Student: The target is a DUF7678 domain-containing protein: MWHEGTIGIPKGDKYTIAHYWVKAYEEGSEYGINNGRISKLTIKIAGKITANYDRGWDIEPAEDDEATQIAYCILLQNYN

The starting nanobody, numbered sequentially along its chain, is: QWQLVESGGGLVQAGGSLRLSCTASGFSDNINAYGWYRQTAGNEREWVAFIFSGGDTVYADSVKGRFTISRDNAKNTVYLQMNSLKPEDTAVYYCAAIEFYLSPGSTAPVLYWGQGTPVTVSS

The two are predicted to dock like this:
Amino acid sequence: MWHEGTIGIPKGDKYTIAHYWVKAYEEGSEYGINNGRISKLTIKIAGKITANYDRGWDIEPAEDDEATQIAYCILLQNYN
Amino acid sequence: QWQLVESGGGLVQAGGSLRLSCTASGFSDNINAYGWYRQTAGNEREWVAFIFSGGDTVYADSVKGRFTISRDNAKNTVYLQMNSLKPEDTAVYYCAAIEFYLSPGSTAPVLYWGQGTPVTVSS
């Protein structure tokens, strides 16, 4: 099942918008992130794709990209 | 009435360790994450670490490998173990509870703040 939306990520006293697209199944599999339910995941911030998973990582959340790291954890909590 | 009660701050020599605690009460089921921010004089608060209700953690790059966030669900308490402290870690540390929204429209997250606990790291 596909899920699409936005997440506001705190940045100082403002926030940044992360757009997401997630395909998740009812059960985890070897194709899912960490053997979880999410088989596809895209995160886009300020017009740039900052994470992309398609049964394996194409664009991994950068270690120093705090907004993408937070958005990723929120998506894991909600869908994985 | 919600509360966030911080403790554990103080003065420590560089290279030393401190453990901060934050006990939460009175929050609804909507809190997605607890975490720590810190602030130096004249600057915005910066996030340090979050722990999400599912157990995932994230850290600011400046503290990775030195700080560990954890949660004791039975005590509703979040900890920040700070090791290998540097003078640059000197700040007021704030506990935060955070409600994130996943929605078709943009929605600002809601943050709830503690009063802050000062940490000073001397050289």
């Amino acid at each position: 099942m596909w899920h699409e939306g936005t997440i506001g990520i705190p940045k100082g006293d403002k926030y940044t918008i992360a757009h997401y697209w997630v395909k998740a199944y009812e059960e985890g599999s070897e194709y899912g992130i960490n053997n979880g339910r999410i088989s596809k995941l895209t995160i886009k911030i300020a017009g740039k794709i900052t994470a992309n998973y398609d049964r394996g990582w194409d664009i991994e959340p950068a270690e120093d990209d705090e907004a993408t790291q937070i958005a990723y954890c929120i998506l894991l909590q909600n869908y994985n | 009435q919600w509360q966030l009660v911080e403790s554990g701050g103080g003065l420590v020599q560089a290279g030393g360790s401190l453990r901060l605690s934050c006990t939460a009460s009175g929050f609804s089921d909507n809190i997605n994450a607890y975490g720590w921010y810190r602030q130096t004089a004249g600057n915005e608060r910066e996030w340090v670490a979050f722990i999400f209700s599912g157990g995932d953690t994230v850290y600011a790059d400046s503290v990775k490998g030195r700080f560990t966030i954890s949660r004791d669900n039975a005590k509703n308490t979040v900890y920040l173990q700070m090791n290998s402290l540097k003078p640059e870690d000197t700040a007021v540390y704030y506990c935060a509870a955070i409600e994130f929204y996943l929605s078709p429209g943009s929605t600002a997250p809601v943050l709830y703040w503690g009063q802050g606990t000062p940490v000073t790291v001397s050289s």

Tutor: The structures and binding outcomes here are all in silico predictions, not measurements.

Student: What does asparagine in place of Phe100, in the binder's CDR3, do?

Tutor: Computed binding goes down sharply. Phe100 rests against the target's Pro10, Ile70 and Ile74, and the mutant has no reliable pose. A small polar amide probably cannot replace a ring covering that hydrophobic patch.

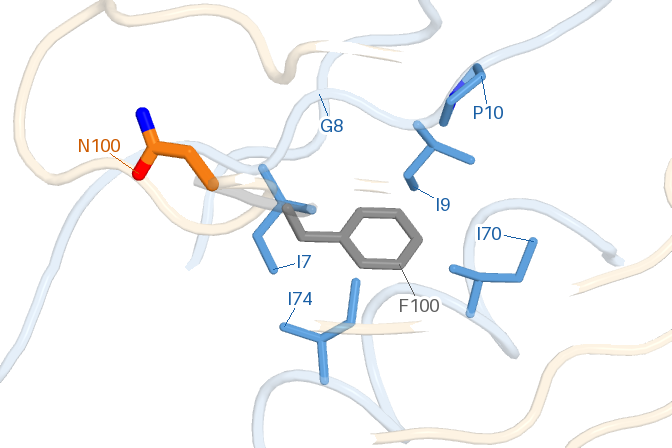
Asparagine (orange) in place of binder Phe100 (gray), with target residues in blue, including Pro10, Ile70 and Ile74. The close-ups each come from a single predicted structure, whose polar contacts are dashed; the text follows the consensus of the predictions, so the two can differ.

Student: And asparagine in place of Gly54, in CDR2?

Tutor: That is a predicted gain. Glycine only grazes the target's Gln77, whereas asparagine lies against it. Binder Phe52 also reaches Gln77, though binder Asp56 leaves target Cys73. Enclosing the glutamine more fully may be what helps. This mutant becomes the baseline.

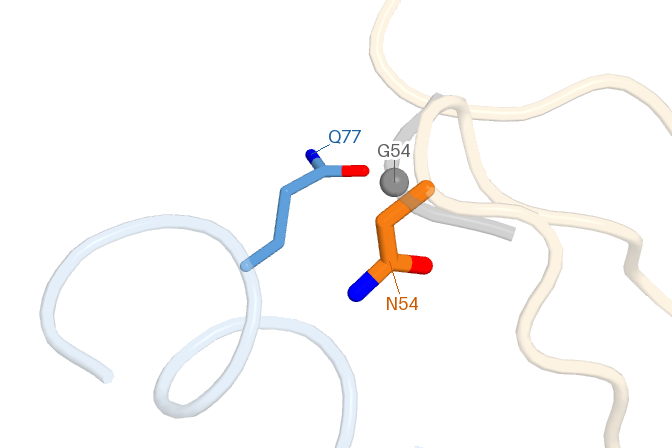
Asparagine in place of binder Gly54, beside target Gln77.

Student: What about histidine in place of Asn32, in CDR1?

Tutor: Computed binding goes down. Asn32 hardly reaches the target's Gln77, while histidine hydrogen-bonds to it through the backbone. That added contact leaves the loss unexplained.

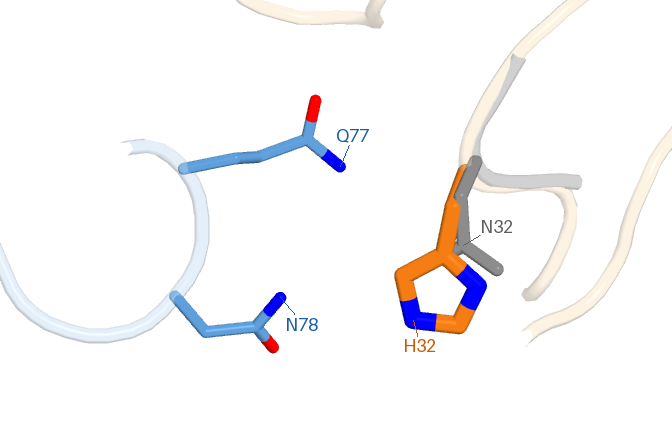
Histidine in place of binder Asn32, near target Gln77 and Asn78.

Student: Suppose CDR3 takes isoleucine in place of Phe100 and histidine in place of Leu102.

Tutor: The predicted loss is large, with no dependable pose. Leu102 normally sits among the target's Ile7, Tyr20, Ile74, Asn78 and Tyr79, next to the patch under binder Phe100. Two hydrophobic contacts change together, so neither substitution can take the blame alone.

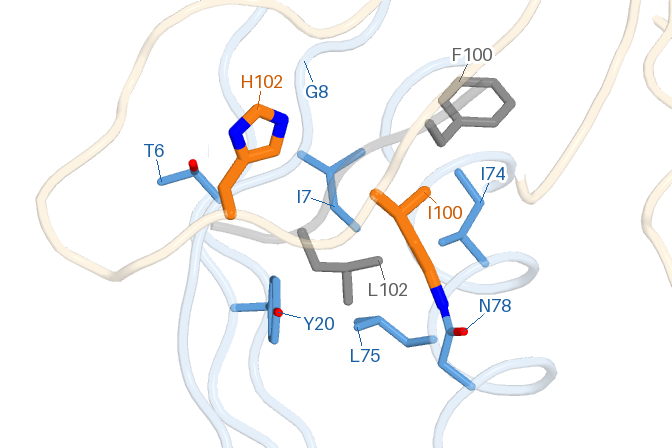
Isoleucine and histidine in place of binder Phe100 and Leu102, with target Ile7, Tyr20 and Ile74.

Student: How does isoleucine in place of Ser53, in CDR2, fare?

Tutor: Computed binding holds steady, so the baseline stays. Either residue bonds to the target's Gln77 through its backbone, which may explain the tolerance. Binder Asn32 adds its own backbone hydrogen bond to Gln77, without evident benefit.

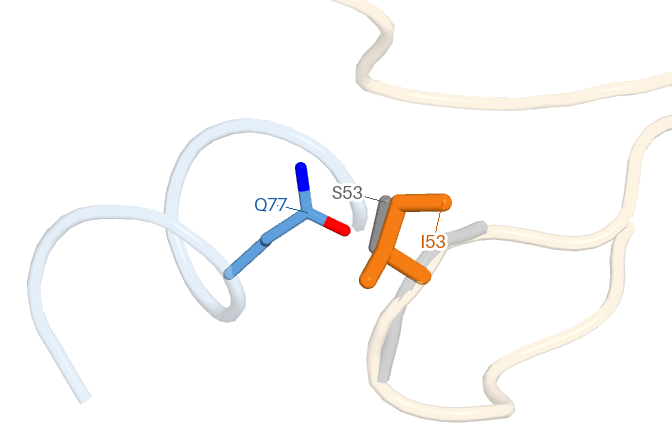
Isoleucine in place of binder Ser53, beside target Gln77.

Student: And threonine in place of the neighbouring Asn54?

Tutor: Predicted binding is essentially unchanged. Threonine also lies against the target's Gln77. Around that glutamine, binder Asn32 gains hydrogen bonds, Ser53 trades a backbone bond for a side-chain one, and Phe52 loses contact. Either small polar residue seems to serve, and Asn54 stays.

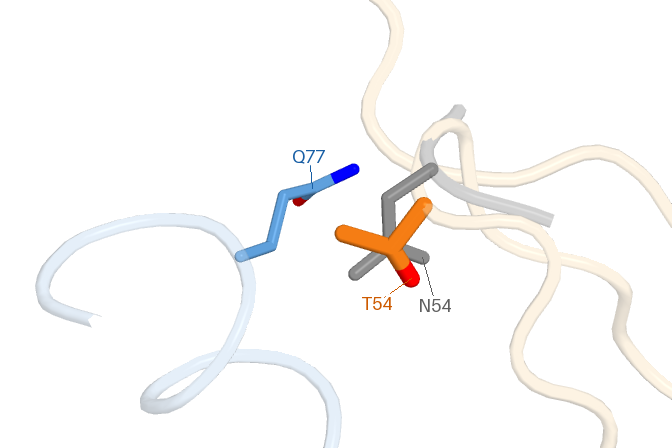
Threonine in place of binder Asn54, beside target Gln77.

Student: What happens with phenylalanine in place of Leu102, in CDR3?

Tutor: It brings a predicted loss. The ring keeps the target's Ile7, Tyr20, Ile74 and Asn78 but misses Tyr79, and binder framework residues Glu44 and Asp61 lose contacts. Hydrophobicity alone seems insufficient here, and leucine's branched shape may fit better.

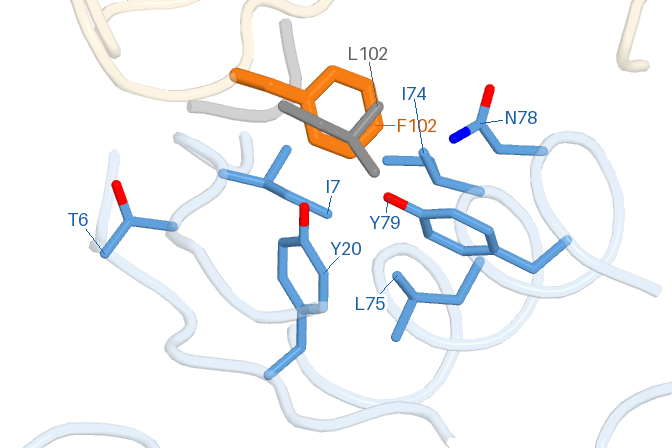
Phenylalanine in place of binder Leu102, among target Ile7, Tyr20, Ile74, Asn78 and Tyr79.

Student: What about arginine in place of Val58, in CDR2?

Tutor: Computed binding stays level. Valine touches the target's Gln69, while arginine also hydrogen-bonds to it and reaches Cys73. Binder Ser53 loses its backbone bond to target Gln77, however, so the changes may cancel. The baseline keeps valine.

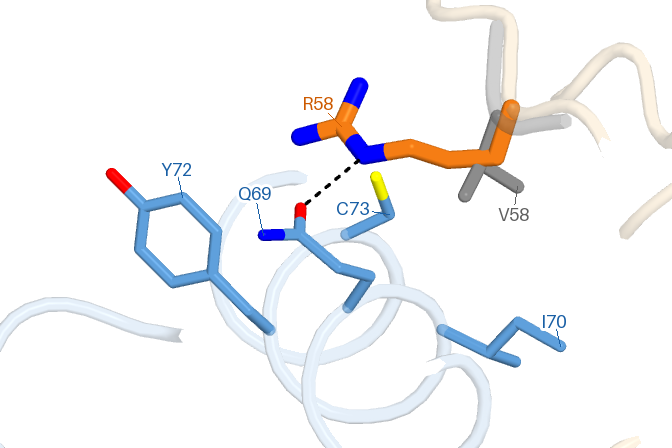
Arginine in place of binder Val58, with target Gln69 and Cys73.

Student: In CDR3, what of aspartate in place of Leu102 with arginine in place of Ser103?

Tutor: Computed binding goes down steeply. Aspartate hydrogen-bonds to the target's Tyr20, Asn78 and Tyr79 but gives up Ile7 and Ile74. Arginine preserves the backbone pairing with target Thr6. The new bonds probably cannot repay burying a charge, though arginine may contribute to the loss.

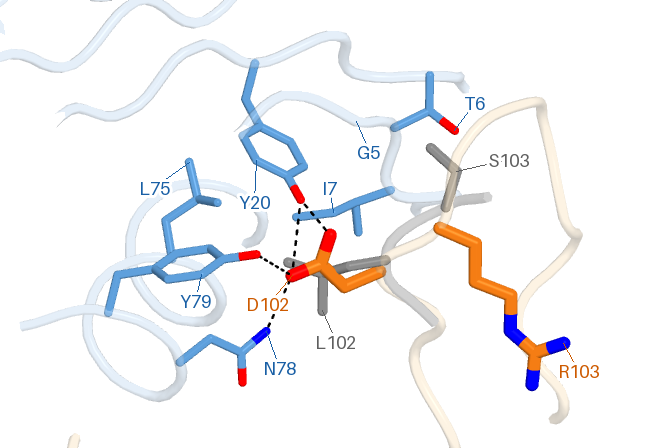
Aspartate and arginine in place of binder Leu102 and Ser103, with target Thr6, Tyr20, Asn78 and Tyr79.

Student: And proline in place of Ser106, in the same loop?

Tutor: Computed binding goes up. Serine has no consistent partner, whereas proline settles against the target's Ile17. Its ring offers nonpolar surface and may also steady the loop. Although binder Asp61 loses a backbone bond to target Glu66, Pro106 joins Asn54 in the baseline.

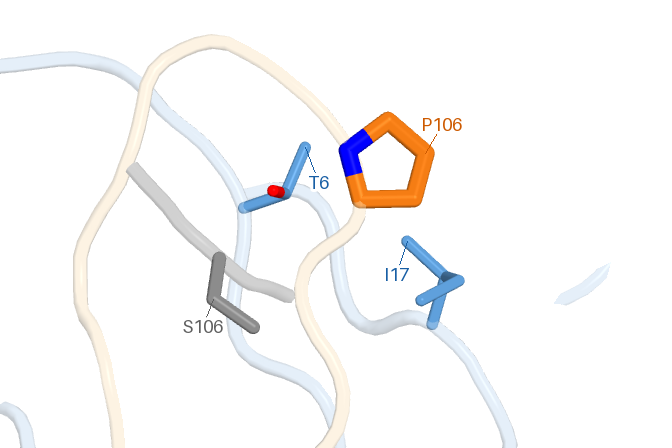
Proline in place of binder Ser106, near target Thr6 and Ile17, with the old binder laid onto the new pose.

Student: What do valine in place of Pro109 and proline in place of Leu111 do to CDR3?

Tutor: They give a large predicted loss. Pro109 nestles against the target's Gly8, Pro10 and Tyr15. Valine keeps the first two but meets Tyr15 through a backbone hydrogen bond instead. Position 111 now scarcely reaches target Pro10, while binder Phe100 loses Pro10 and binder Pro106 loses target Ile17. Together, the substitutions appear to loosen the loop's packing.

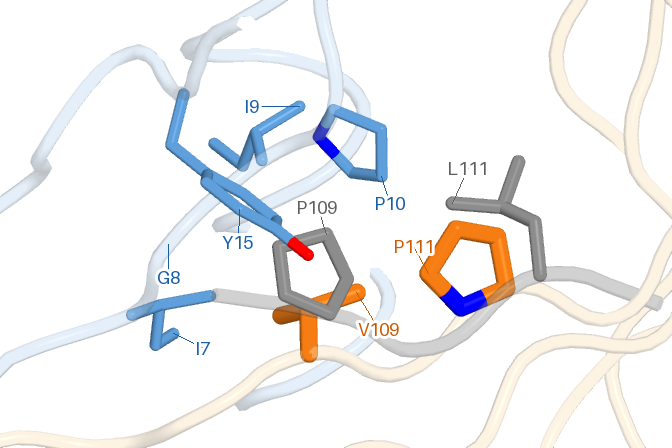
Valine and proline in place of binder Pro109 and Leu111, with target Gly8, Pro10 and Tyr15.

Student: How about leucine in place of Asn54 in CDR2, with asparagine in place of Ser103 in CDR3?

Tutor: Computed binding goes down a long way. Leucine still touches the target's Gln77 but lacks the backbone hydrogen bond that Asn54 makes in this baseline. Asn103 keeps the backbone bonds to target Thr6, and binder Leu111 leaves target Pro10. These modest changes do not reveal which substitution costs more.

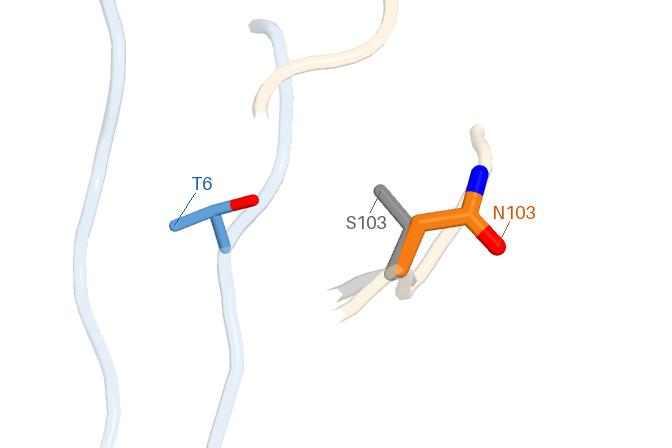
Asparagine in place of binder Ser103, beside target Thr6.

Student: What does isoleucine in place of Ser53 do on the present baseline?

Tutor: Again the prediction hardly moves, and serine stays. The backbone bond from this CDR2 position to the target's Gln77 persists, and the larger side chain finds no new partner.

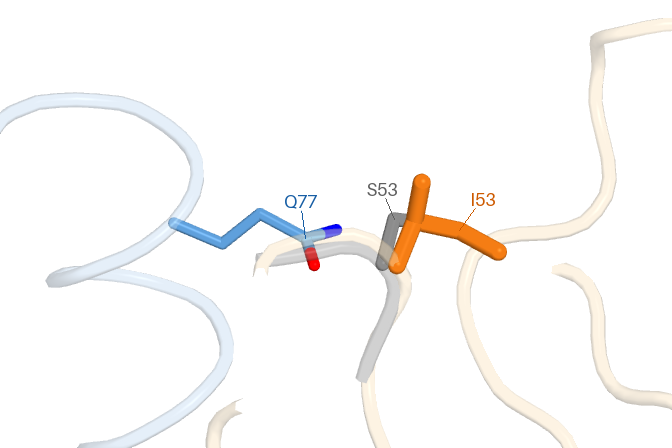
Isoleucine in place of binder Ser53, with target Gln77.

Student: Suppose CDR3 has methionine in place of Ala108 and glutamate in place of Pro109.

Tutor: The result is a large predicted loss. Both original residues touch the target's Tyr15. In the mutant the pose shifts, methionine meets target Pro10 instead, and glutamate has no lasting contact. Binder Phe100 also loses target Pro10 and Ile70. A charged side chain probably suits this surface poorly, though methionine's bulk may share the blame.

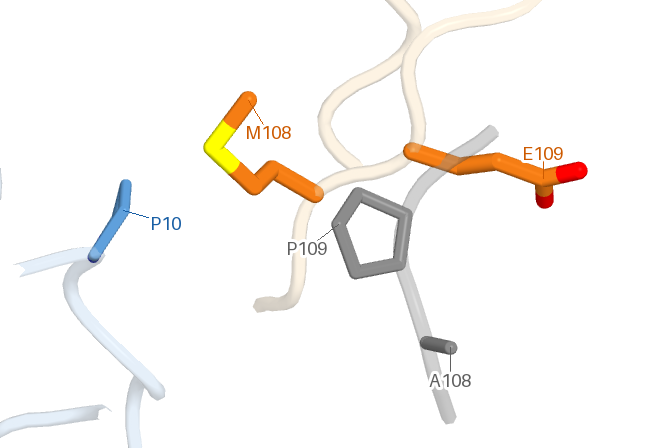
Methionine and glutamate in place of binder Ala108 and Pro109, near target Pro10, with the old binder laid onto the new pose.

Student: And isoleucine in place of Ser53 in CDR2, together with arginine in place of Gly105 in CDR3?

Tutor: The pair yields a predicted gain, and both enter the baseline. Each position keeps its backbone bond, 53 to the target's Gln77 and 105 to its Thr6. Binder Asn32 adds a backbone bond to Gln77, and binder Pro106 now touches Thr6. Since isoleucine alone is neutral, arginine probably makes the difference, alone or with it, perhaps by adjusting the loop's shape.

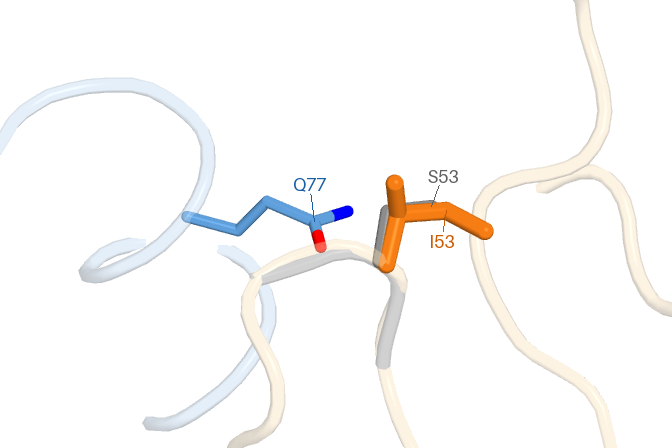
Isoleucine in place of binder Ser53, next to target Gln77.

Student: What about arginine in place of Tyr101 with asparagine in place of Ser103, both in CDR3?

Tutor: Computed binding goes down. Tyrosine and arginine alike only brush the target's Thr6, Ile7 and Gly8, and asparagine retains serine's backbone bonds to Thr6. Binder Phe100 does lose target Ile7, which may matter, but the contacts at the substituted positions offer no explanation.

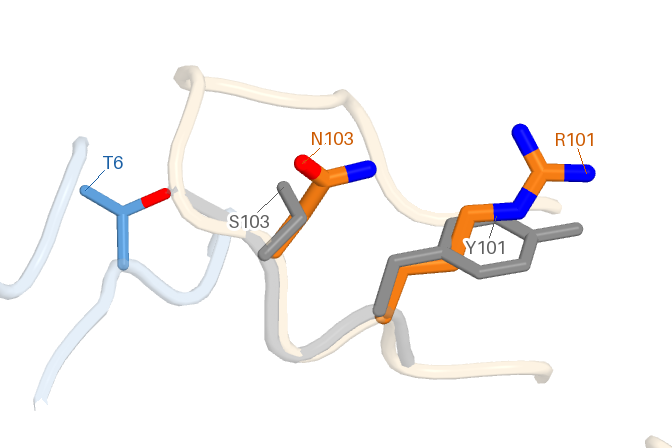
Arginine and asparagine in place of binder Tyr101 and Ser103, near target Thr6.

Student: How does valine in place of the binder's Pro109 fare by itself?

Tutor: It causes a heavy predicted loss. Valine still touches the target's Pro10 and pairs backbone to backbone with Gly8, but proline's packing against Gly8 and Tyr15 is gone, and the binder sits differently. Even a new salt bridge from binder Lys64 to target Glu63 does not compensate. Proline's ring probably supplies both a close fit and a constrained backbone.

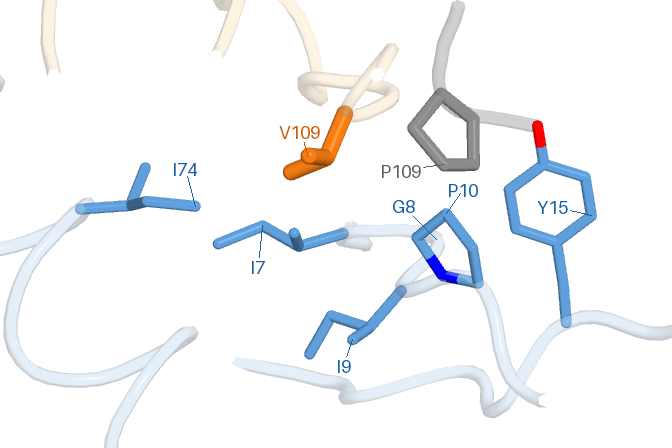
Valine in place of binder Pro109, with target Gly8, Pro10 and Tyr15.

Student: And glutamate in place of Leu102 with leucine in place of Pro106, in the same loop?

Tutor: Computed binding goes down sharply. Glutamate hydrogen-bonds to the target's Tyr20, Asn78 and Tyr79 and keeps Ile7, but loses Ile74. Leucine at 106 touches target Thr6 and Ile17, just as proline does. As with aspartate, a buried charge at 102 is a likely cost, although losing proline's stiffness could add to it.

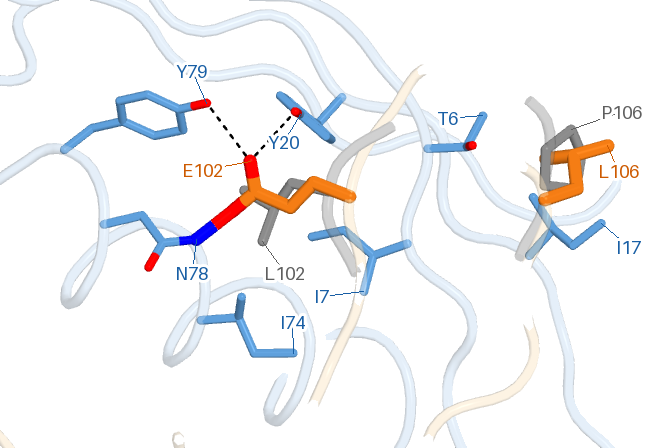
Glutamate and leucine in place of binder Leu102 and Pro106, with target Ile7, Ile17, Tyr20, Asn78 and Tyr79.

Student: What does histidine in place of the binder's Pro109 do?

Tutor: That too is a large predicted loss. Histidine keeps only the target's Pro10, giving up Gly8 and Tyr15. Its larger, polar ring apparently cannot sit where proline's compact one does.

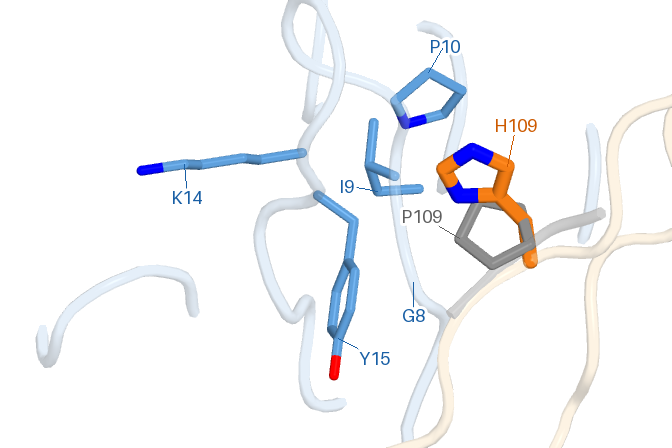
Histidine in place of binder Pro109, with target Gly8, Pro10 and Tyr15.

Student: Which design comes out best overall?

Tutor: The one carrying Ile53, Asn54, Arg105 and Pro106. Its predicted binding is far better than the starting design's, and its interface is modelled with confidence. Its sequence is: QWQLVESGGGLVQAGGSLRLSCTASGFSDNINAYGWYRQTAGNEREWVAFIFINGDTVYADSVKGRFTISRDNAKNTVYLQMNSLKPEDTAVYYCAAIEFYLSPRPTAPVLYWGQGTPVTVSS

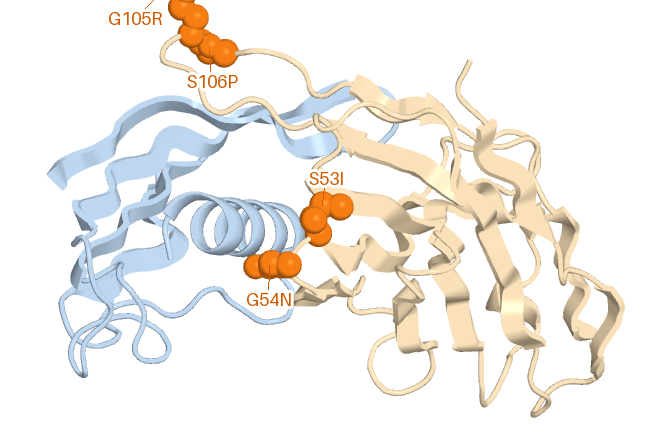
The whole final complex, with the target pale blue, the binder pale orange and the side chains that differ from the start as orange spheres.

Student: So what does this target want from a binder?

Tutor: The predictions favor a closely fitting nonpolar face on CDR3. That means Phe100 over the target's Ile7, Pro10, Ile70 and Ile74, Leu102 in the pocket around target Tyr20 and Tyr79, and Pro109 against target Gly8, Pro10 and Tyr15. They also favor proline at binder position 106, beside target Ile17, with Ser103 and Arg105 holding target Thr6 through their backbones.

In CDR2, they favor a small polar residue at 54, asparagine or threonine, against target Gln77. Position 53 accepts serine or isoleucine, and 58 valine or arginine. Binder Trp47, Phe50 and Phe52 cover the target helix around Ile70 and Ile74, though no mutant tests them.

Avoid disturbing binder positions 100, 102 and 109, since every mutant that alters one gives a predicted loss, and be especially wary of acidic side chains at 102. Replacing Ser103 is also suspect, though never tested alone, and histidine at 32 is disfavored. In these predictions, extra hydrogen bonds do not make up for lost nonpolar packing in CDR3.